Designing a minibinder against an Oceanospirillales hemerythrin

The target is a hemerythrin from Oceanospirillales, possibly a single domain of the full protein, and the binder is a 93-residue helical miniprotein. All structures and binding effects described here are computed, and none is measured.

Target sequence: MSVTETATDAAAADVLEAHNQPVLGHAIIDRDHAEATELLERLKTAEGSEFVTLFCELDDHLNAHFKRENTLMTLFSYPQQDEHSADHTRVLGDMARFRQRAEQGRIRFAKAYVSDQLPGWLGLHISTMDAALVRYVNEKS

Starting binder sequence: SERAIERVALLPDPGLQKELFKALKEYEESEDESFTFNDLLKKLKKIAKKYGIDDFTRADYRLAVYEYISGGSEALETAVDYYERYERILKAN

Predicted complex (target, then binder):
Amino acid sequence: MSVTETATDAAAADVLEAHNQPVLGHAIIDRDHAEATELLERLKTAEGSEFVTLFCELDDHLNAHFKRENTLMTLFSYPQQDEHSADHTRVLGDMARFRQRAEQGRIRFAKAYVSDQLPGWLGLHISTMDAALVRYVNEKS
Amino acid sequence: SERAIERVALLPDPGLQKELFKALKEYEESEDESFTFNDLLKKLKKIAKKYGIDDFTRADYRLAVYEYISGGSEALETAVDYYERYERILKAN
């Protein structure tokens, strides 16, 4: 499946709806959001080395997901690309700082970030910036 | 915005930053699961109050953590730079 695909993904939609997250109507983006949501849910109860493994998986996933969105924005000459990409860069910077410490066994602040800040940011980013991007892409497709 | 301005004002006091970073380091390195996040927040509030800050919040906590994990001496130097820039912005407006 390519980043330009606009089809729906029924399995991703089920996951997103179960977690009160929007289904945007782009199969690749919705799958990425569903996977991030499931990883975040698992992180809430993870401890020790399992937390580190899952946090690194989430960081890898967000990096890959944001690359797909950035590629999509470039491909469609998305007018709000600069603001959207800056939001990605800020979160990835935060993730990288927590990951570096988590890989050294220092997870207490990463746990607080995952429980206190990241879920709210993800929900807002999806429902505002990603929703606008997918609408724009669907109109051009 | 308003929180960012308040946080910048907190950071220019090297004694405050040093005590906050010490508490954050103790929490992060502690293996004592009975030392909870809420215990840490209470400790940070007591430190801030000692420096005349009665309204230390979760936003202040988040900023202090970001500066702490950005590398100690670099975090302190970065915070001073932000304070100087923010003062210039406030005076210009």

The starting design sits against the target mainly through its second and fourth helices. Binder residues L24, Y27, E28, L40, V65 and Y68 surround target F109, while the backbone at binder Y27 and F35 hydrogen-bonds to target R108. Binder E28 and E29 form salt bridges with target R101 and R106, respectively. Along helix 4, binder R62, Y66, I69 and S70 cover a stretch made up of target R97, F98, R101 and Q117.

Each step mutates the running best, initially this design, and is compared with it.

Step 1. The mutation is E28K. Binder E28, in helix 2, pairs with target R101 and lies against target R106 and F109. The change is predicted to be severely damaging, and it is dropped. The variant cannot be placed on the target with confidence, so its contacts are unknown. The likely problem is that a favorable charge pair gives way to a positive side chain between two arginines.

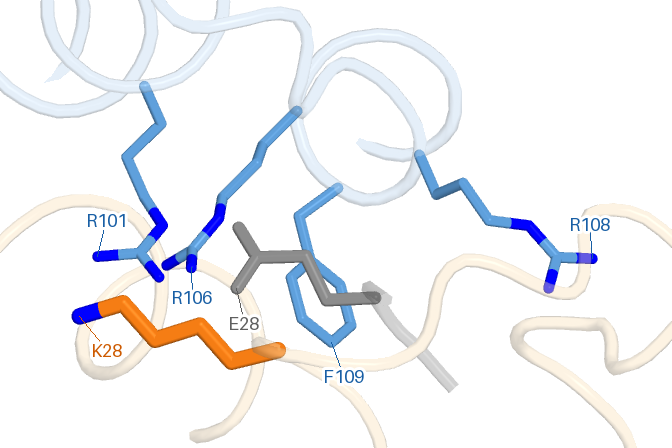
E28K laid onto the earlier design's pose near target R101, R106, R108 and F109, with the old side chain in gray, the new one in orange and target residues in blue. Dashes in these pictures mark polar contacts in a single prediction; the text counts only contacts that most of the models share.

Step 2. E29D shortens the neighboring acid, which forms a salt bridge with target R106. Predicted binding is essentially unchanged, and the running best keeps E29. The aspartate still reaches R106, although the hydrogen bond from binder S70 to target R97 disappears. Either acid seems able to serve this arginine.

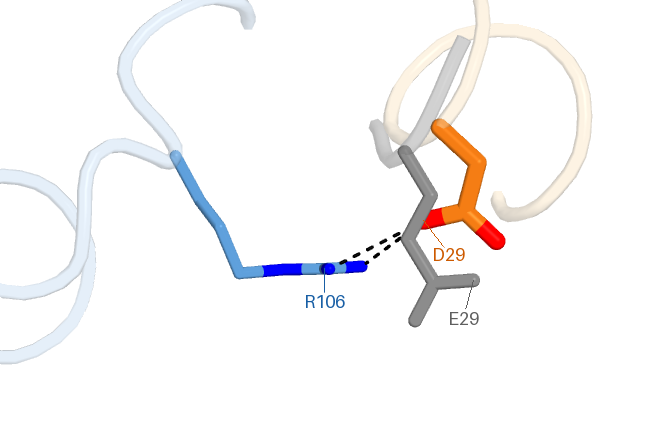
E29D beside target R106.

Step 3. L24M and Y27Q are made together in helix 2. Both original residues touch target F109, and Y27 also rests against target R108 and bonds to it through the backbone. Predicted binding is greatly reduced, and neither mutation is kept. No reliable binding mode emerges. Removing a ring and altering a leucine may disrupt the enclosure around F109, but their effects cannot be separated.

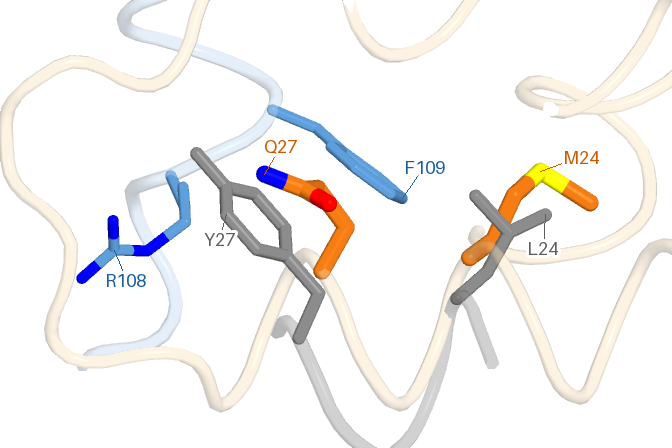
Y27Q and L24M with target R108 and F109.

Step 4. Y27T is combined with Y68R. Binder Y27 contacts target R108 and F109, while Y68, in helix 4, touches F109 and hydrogen-bonds to target R101. The pair is predicted to be damaging and is discarded. The variant's placement is uncertain. Plausibly, F109 loses its aromatic neighbors and the new arginine is repelled by R101, though neither mutation is isolated here.

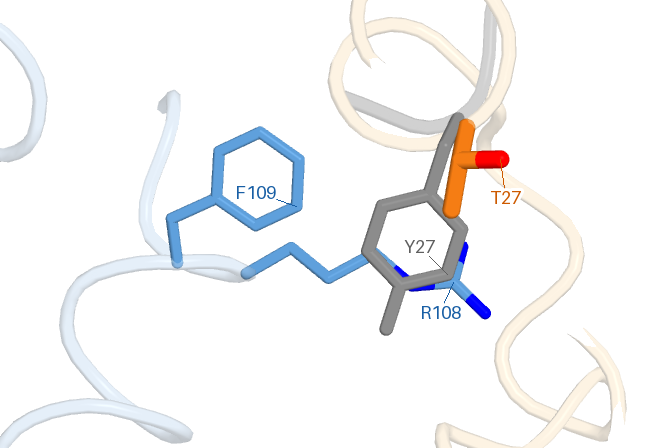
Y27T next to target R108 and F109.

Step 5. Y27H alone replaces the tyrosine lying against target R108 and F109. Predicted binding is reduced, so Y27 stays. There is no trustworthy model of the complex, but this time the loss belongs to one position. Histidine is smaller and more polar than tyrosine, which suggests that the site prefers a broad, more hydrophobic ring.

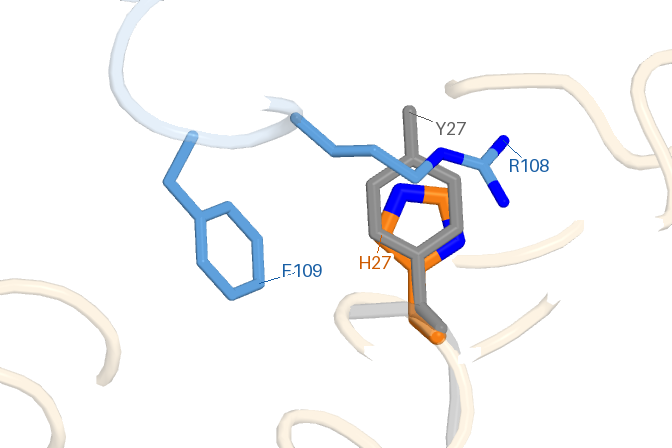
Y27H alongside target R108 and F109.

Step 6. E28Y puts an aromatic residue in place of the glutamate that pairs with target R101 and touches R106 and F109. This is predicted to be highly damaging and is not carried forward. The binder finds no well-defined position. Since a neutral ring and a lysine both fare badly, losing the acid may be the common cause, although added bulk could also contribute.

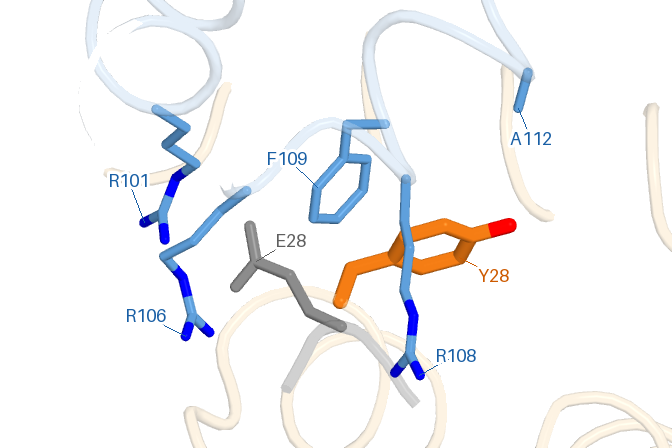
E28Y among target R101, R106, R108, F109 and A112.

Step 7. Y27E and E28D change both the ring against target R108 and F109 and the acid paired with target R101. Predicted binding is reduced, and the starting design remains the running best. Without a dependable pose, the contacts cannot explain why. Extra negative charge near the arginines apparently does not make up for the missing ring, the shorter reach at position 28, or both.

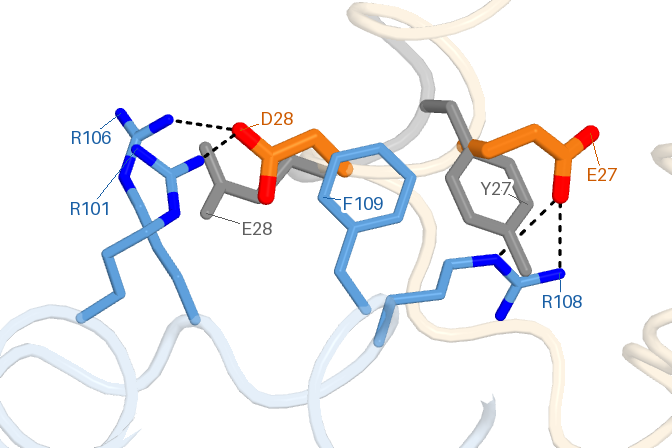
E28D and Y27E with target R101, R106, R108 and F109.

Step 8. Y61D alters a helix 4 tyrosine that only grazes target F109 and A112. The mutation is predicted to be tolerated, but with no gain it is left behind. D61 makes no persistent contact with the target, while binder F37 now touches F109. This tyrosine seems peripheral, so being near F109 does not by itself make a ring important.

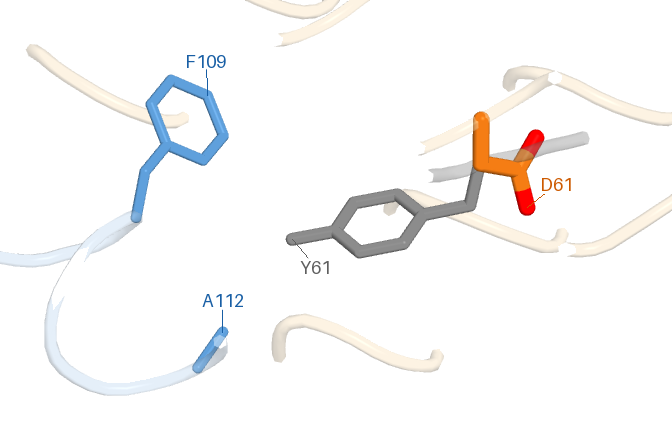
Y61D near target F109 and A112.

Step 9. R62W replaces a helix 4 arginine that leans against target Q117. Predicted binding is greatly improved, and this becomes the running best. The tryptophan spreads across target A112, Y113, D116 and Q117. Elsewhere, binder E74 and D81 gain salt bridges with target R97 and R90, respectively, and binder Y86 meets Q117. The large, rigid indole probably covers this patch better than a flexible arginine and may help seat the rest of the binder.

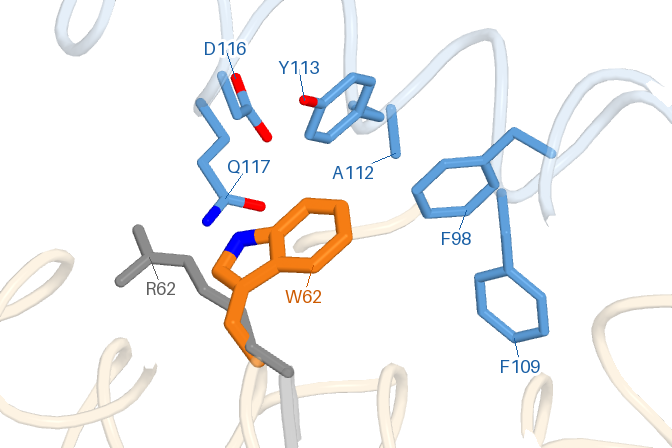
R62W with target F98, F109, A112, Y113, D116 and Q117.

Step 10. E29N and W62Y come together. Binder E29 pairs with target R106, and W62 covers target A112, Y113, D116 and Q117. The combination is predicted to be damaging, so both are rejected. N29 makes a neutral hydrogen bond to R106, and Y62 retains only Y113 and Q117. Binder L40, Y68 and E74 also lose interactions with target F109, R101 and R97, respectively. The lost charge, the smaller ring or both could be responsible.

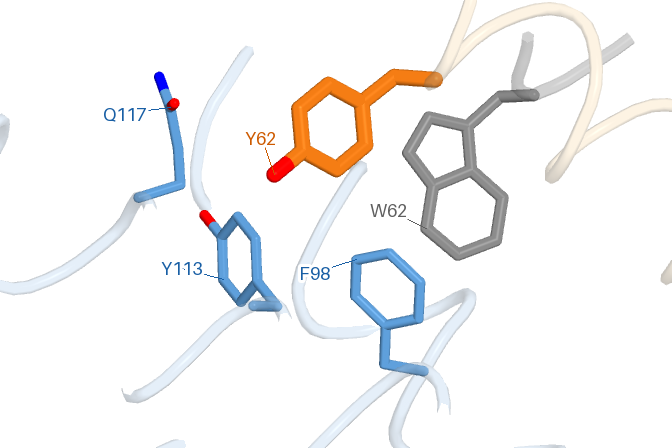
W62Y, with the old binder laid onto the new pose, beside target F98, Y113 and Q117.

Step 11. Y27W and Y68G exchange the tyrosine against target R108 and F109 and the one against target R101 and F109. Predicted binding is reduced, and the tyrosines stay. W27 preserves the contacts of Y27, whereas G68 has no steady hold on the target. Binder Y66 gains contact with target F98, but the salt bridges from binder E74 and D81 vanish. Glycine is the likelier culprit, since it removes a side chain and tends to destabilize helices, but Y27W is not tested alone.

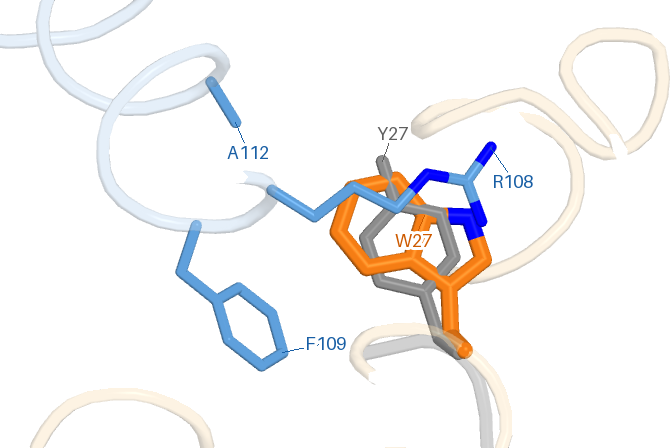
Y27W with target R108, F109 and A112.

Step 12. Y68M changes only the tyrosine that touches target F109 and hydrogen-bonds to R101. It is predicted to be damaging and is set aside. Methionine still meets F109 but loses the hydrogen bond. Binder L40 leaves F109, while V65 and Y66 gain contact with target F98. A flexible hydrophobic chain seems a poor substitute for the tyrosine's ring and hydroxyl, in line with the losses in the arginine and glycine variants.

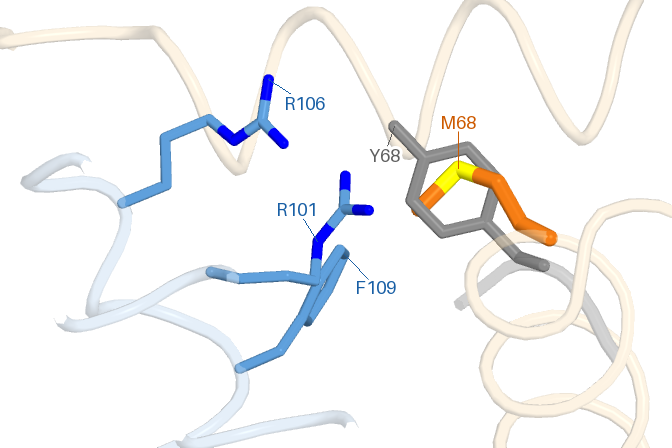
Y68M near target R101, R106 and F109.

Step 13. E74L and I89V are introduced together. Binder E74, in a loop, pairs with target R97, and I89, in helix 5, lies against target G120 and W121. The pair is predicted to be advantageous, and both join the running best. L74 makes no lasting target contact, and V89 keeps the same partners. Binder Y82 now hydrogen-bonds to R97, and Y66 touches target F98. The E74 salt bridge appears dispensable, but the contacts do not show which mutation provides the gain.

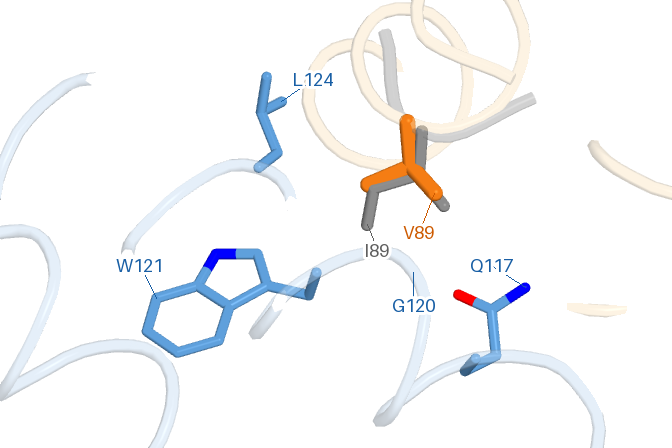
I89V with target Q117, G120, W121 and L124.

Step 14. R85M replaces a helix 5 arginine that pairs with target D94 and touches W121, while sitting close to the like-charged target R90. Predicted binding is improved, and the mutation is carried forward. M85 nestles against R90 and W121. Binder V65 gains target F98, binder Y66 shifts from F98 to a hydrogen bond with target R97, and binder Y82 loses its hydrogen bond to D94. Relieving repulsion while keeping a long nonpolar chain against W121 probably outweighs the lost salt bridge.

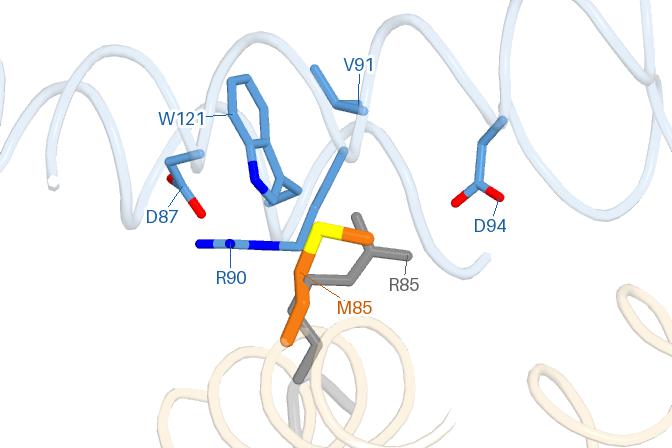
R85M among target D87, R90, V91, D94 and W121.

Step 15. V65I adds a methyl group to the helix 4 residue that touches target F98 and F109. Predicted binding is reduced, so valine is retained. Isoleucine contacts the same rings, while binder Y86 loses contact with target D94. The space may be too tight for a larger residue, though the contacts do not establish that.

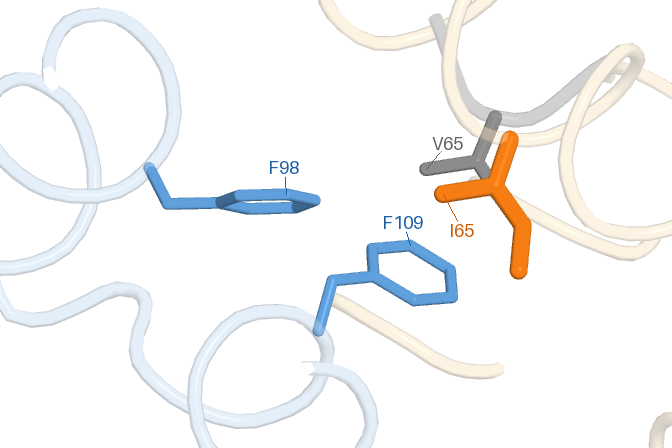
V65I beside target F98 and F109.

Step 16. Y82F removes the hydroxyl from a helix 5 tyrosine that hydrogen-bonds to the backbone of target R90 and rests against R90 and D94. The mutation is predicted to be damaging and is not kept. F82 touches only D94, binder M85 loses R90, and binder Y86 loses D94. New contacts from binder E28, S30 and Y66 do not compensate. The hydroxyl probably helps hold helix 5 in place.

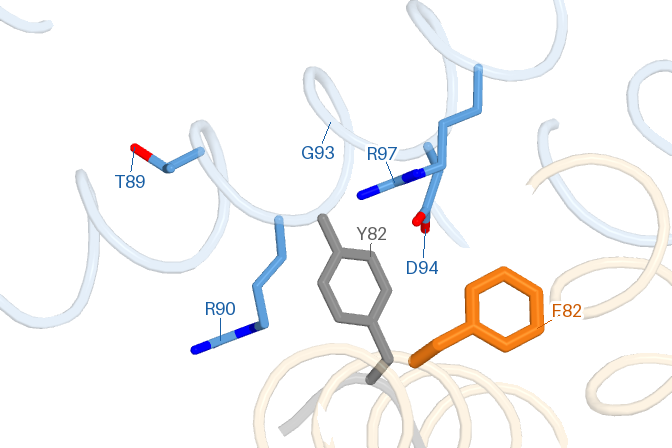
Y82F with target T89, R90, G93, D94 and R97.

The overall best is the design from step 14, carrying R62W, E74L, R85M and I89V. Its modelled interface is confident, and its predicted binding is greatly improved over the start.

Final binder sequence: SERAIERVALLPDPGLQKELFKALKEYEESEDESFTFNDLLKKLKKIAKKYGIDDFTRADYWLAVYEYISGGSLALETAVDYYEMYERVLKAN

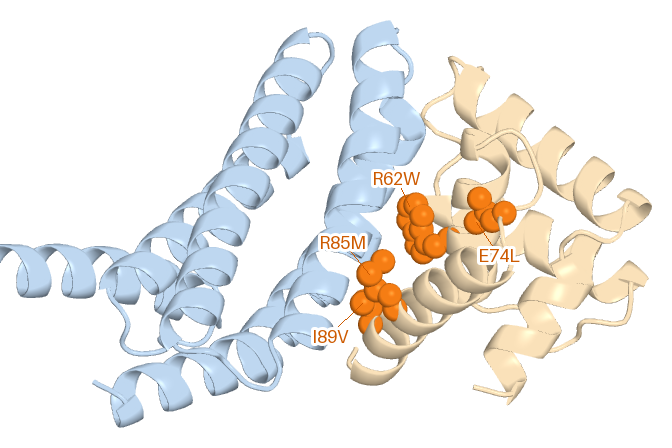
The whole final complex, with the target in pale blue, the binder in pale orange and side chains that differ from the start as orange spheres.

For this target, the predictions favor a close hydrophobic enclosure around F109, built from binder L24, Y27, V65 and Y68, with tyrosines at 27 and 68 and valine rather than isoleucine at 65. Target R101 and R106 are best met by acids: glutamate at binder position 28, and glutamate or aspartate at 29. The largest predicted gain comes from tryptophan at 62, which in the final model covers target F98, A112, Y113 and Q117 and hydrogen-bonds to D116.

On helix 5, the predictions favor methionine at 85 against target R90 and W121, and tyrosine at 82 to bond with the R90 backbone. L74 and V89 are supported only as a pair. They argue against positive charge at 28 or 85, smaller or non-aromatic residues at 27 and 68, and removing the hydroxyl at 82.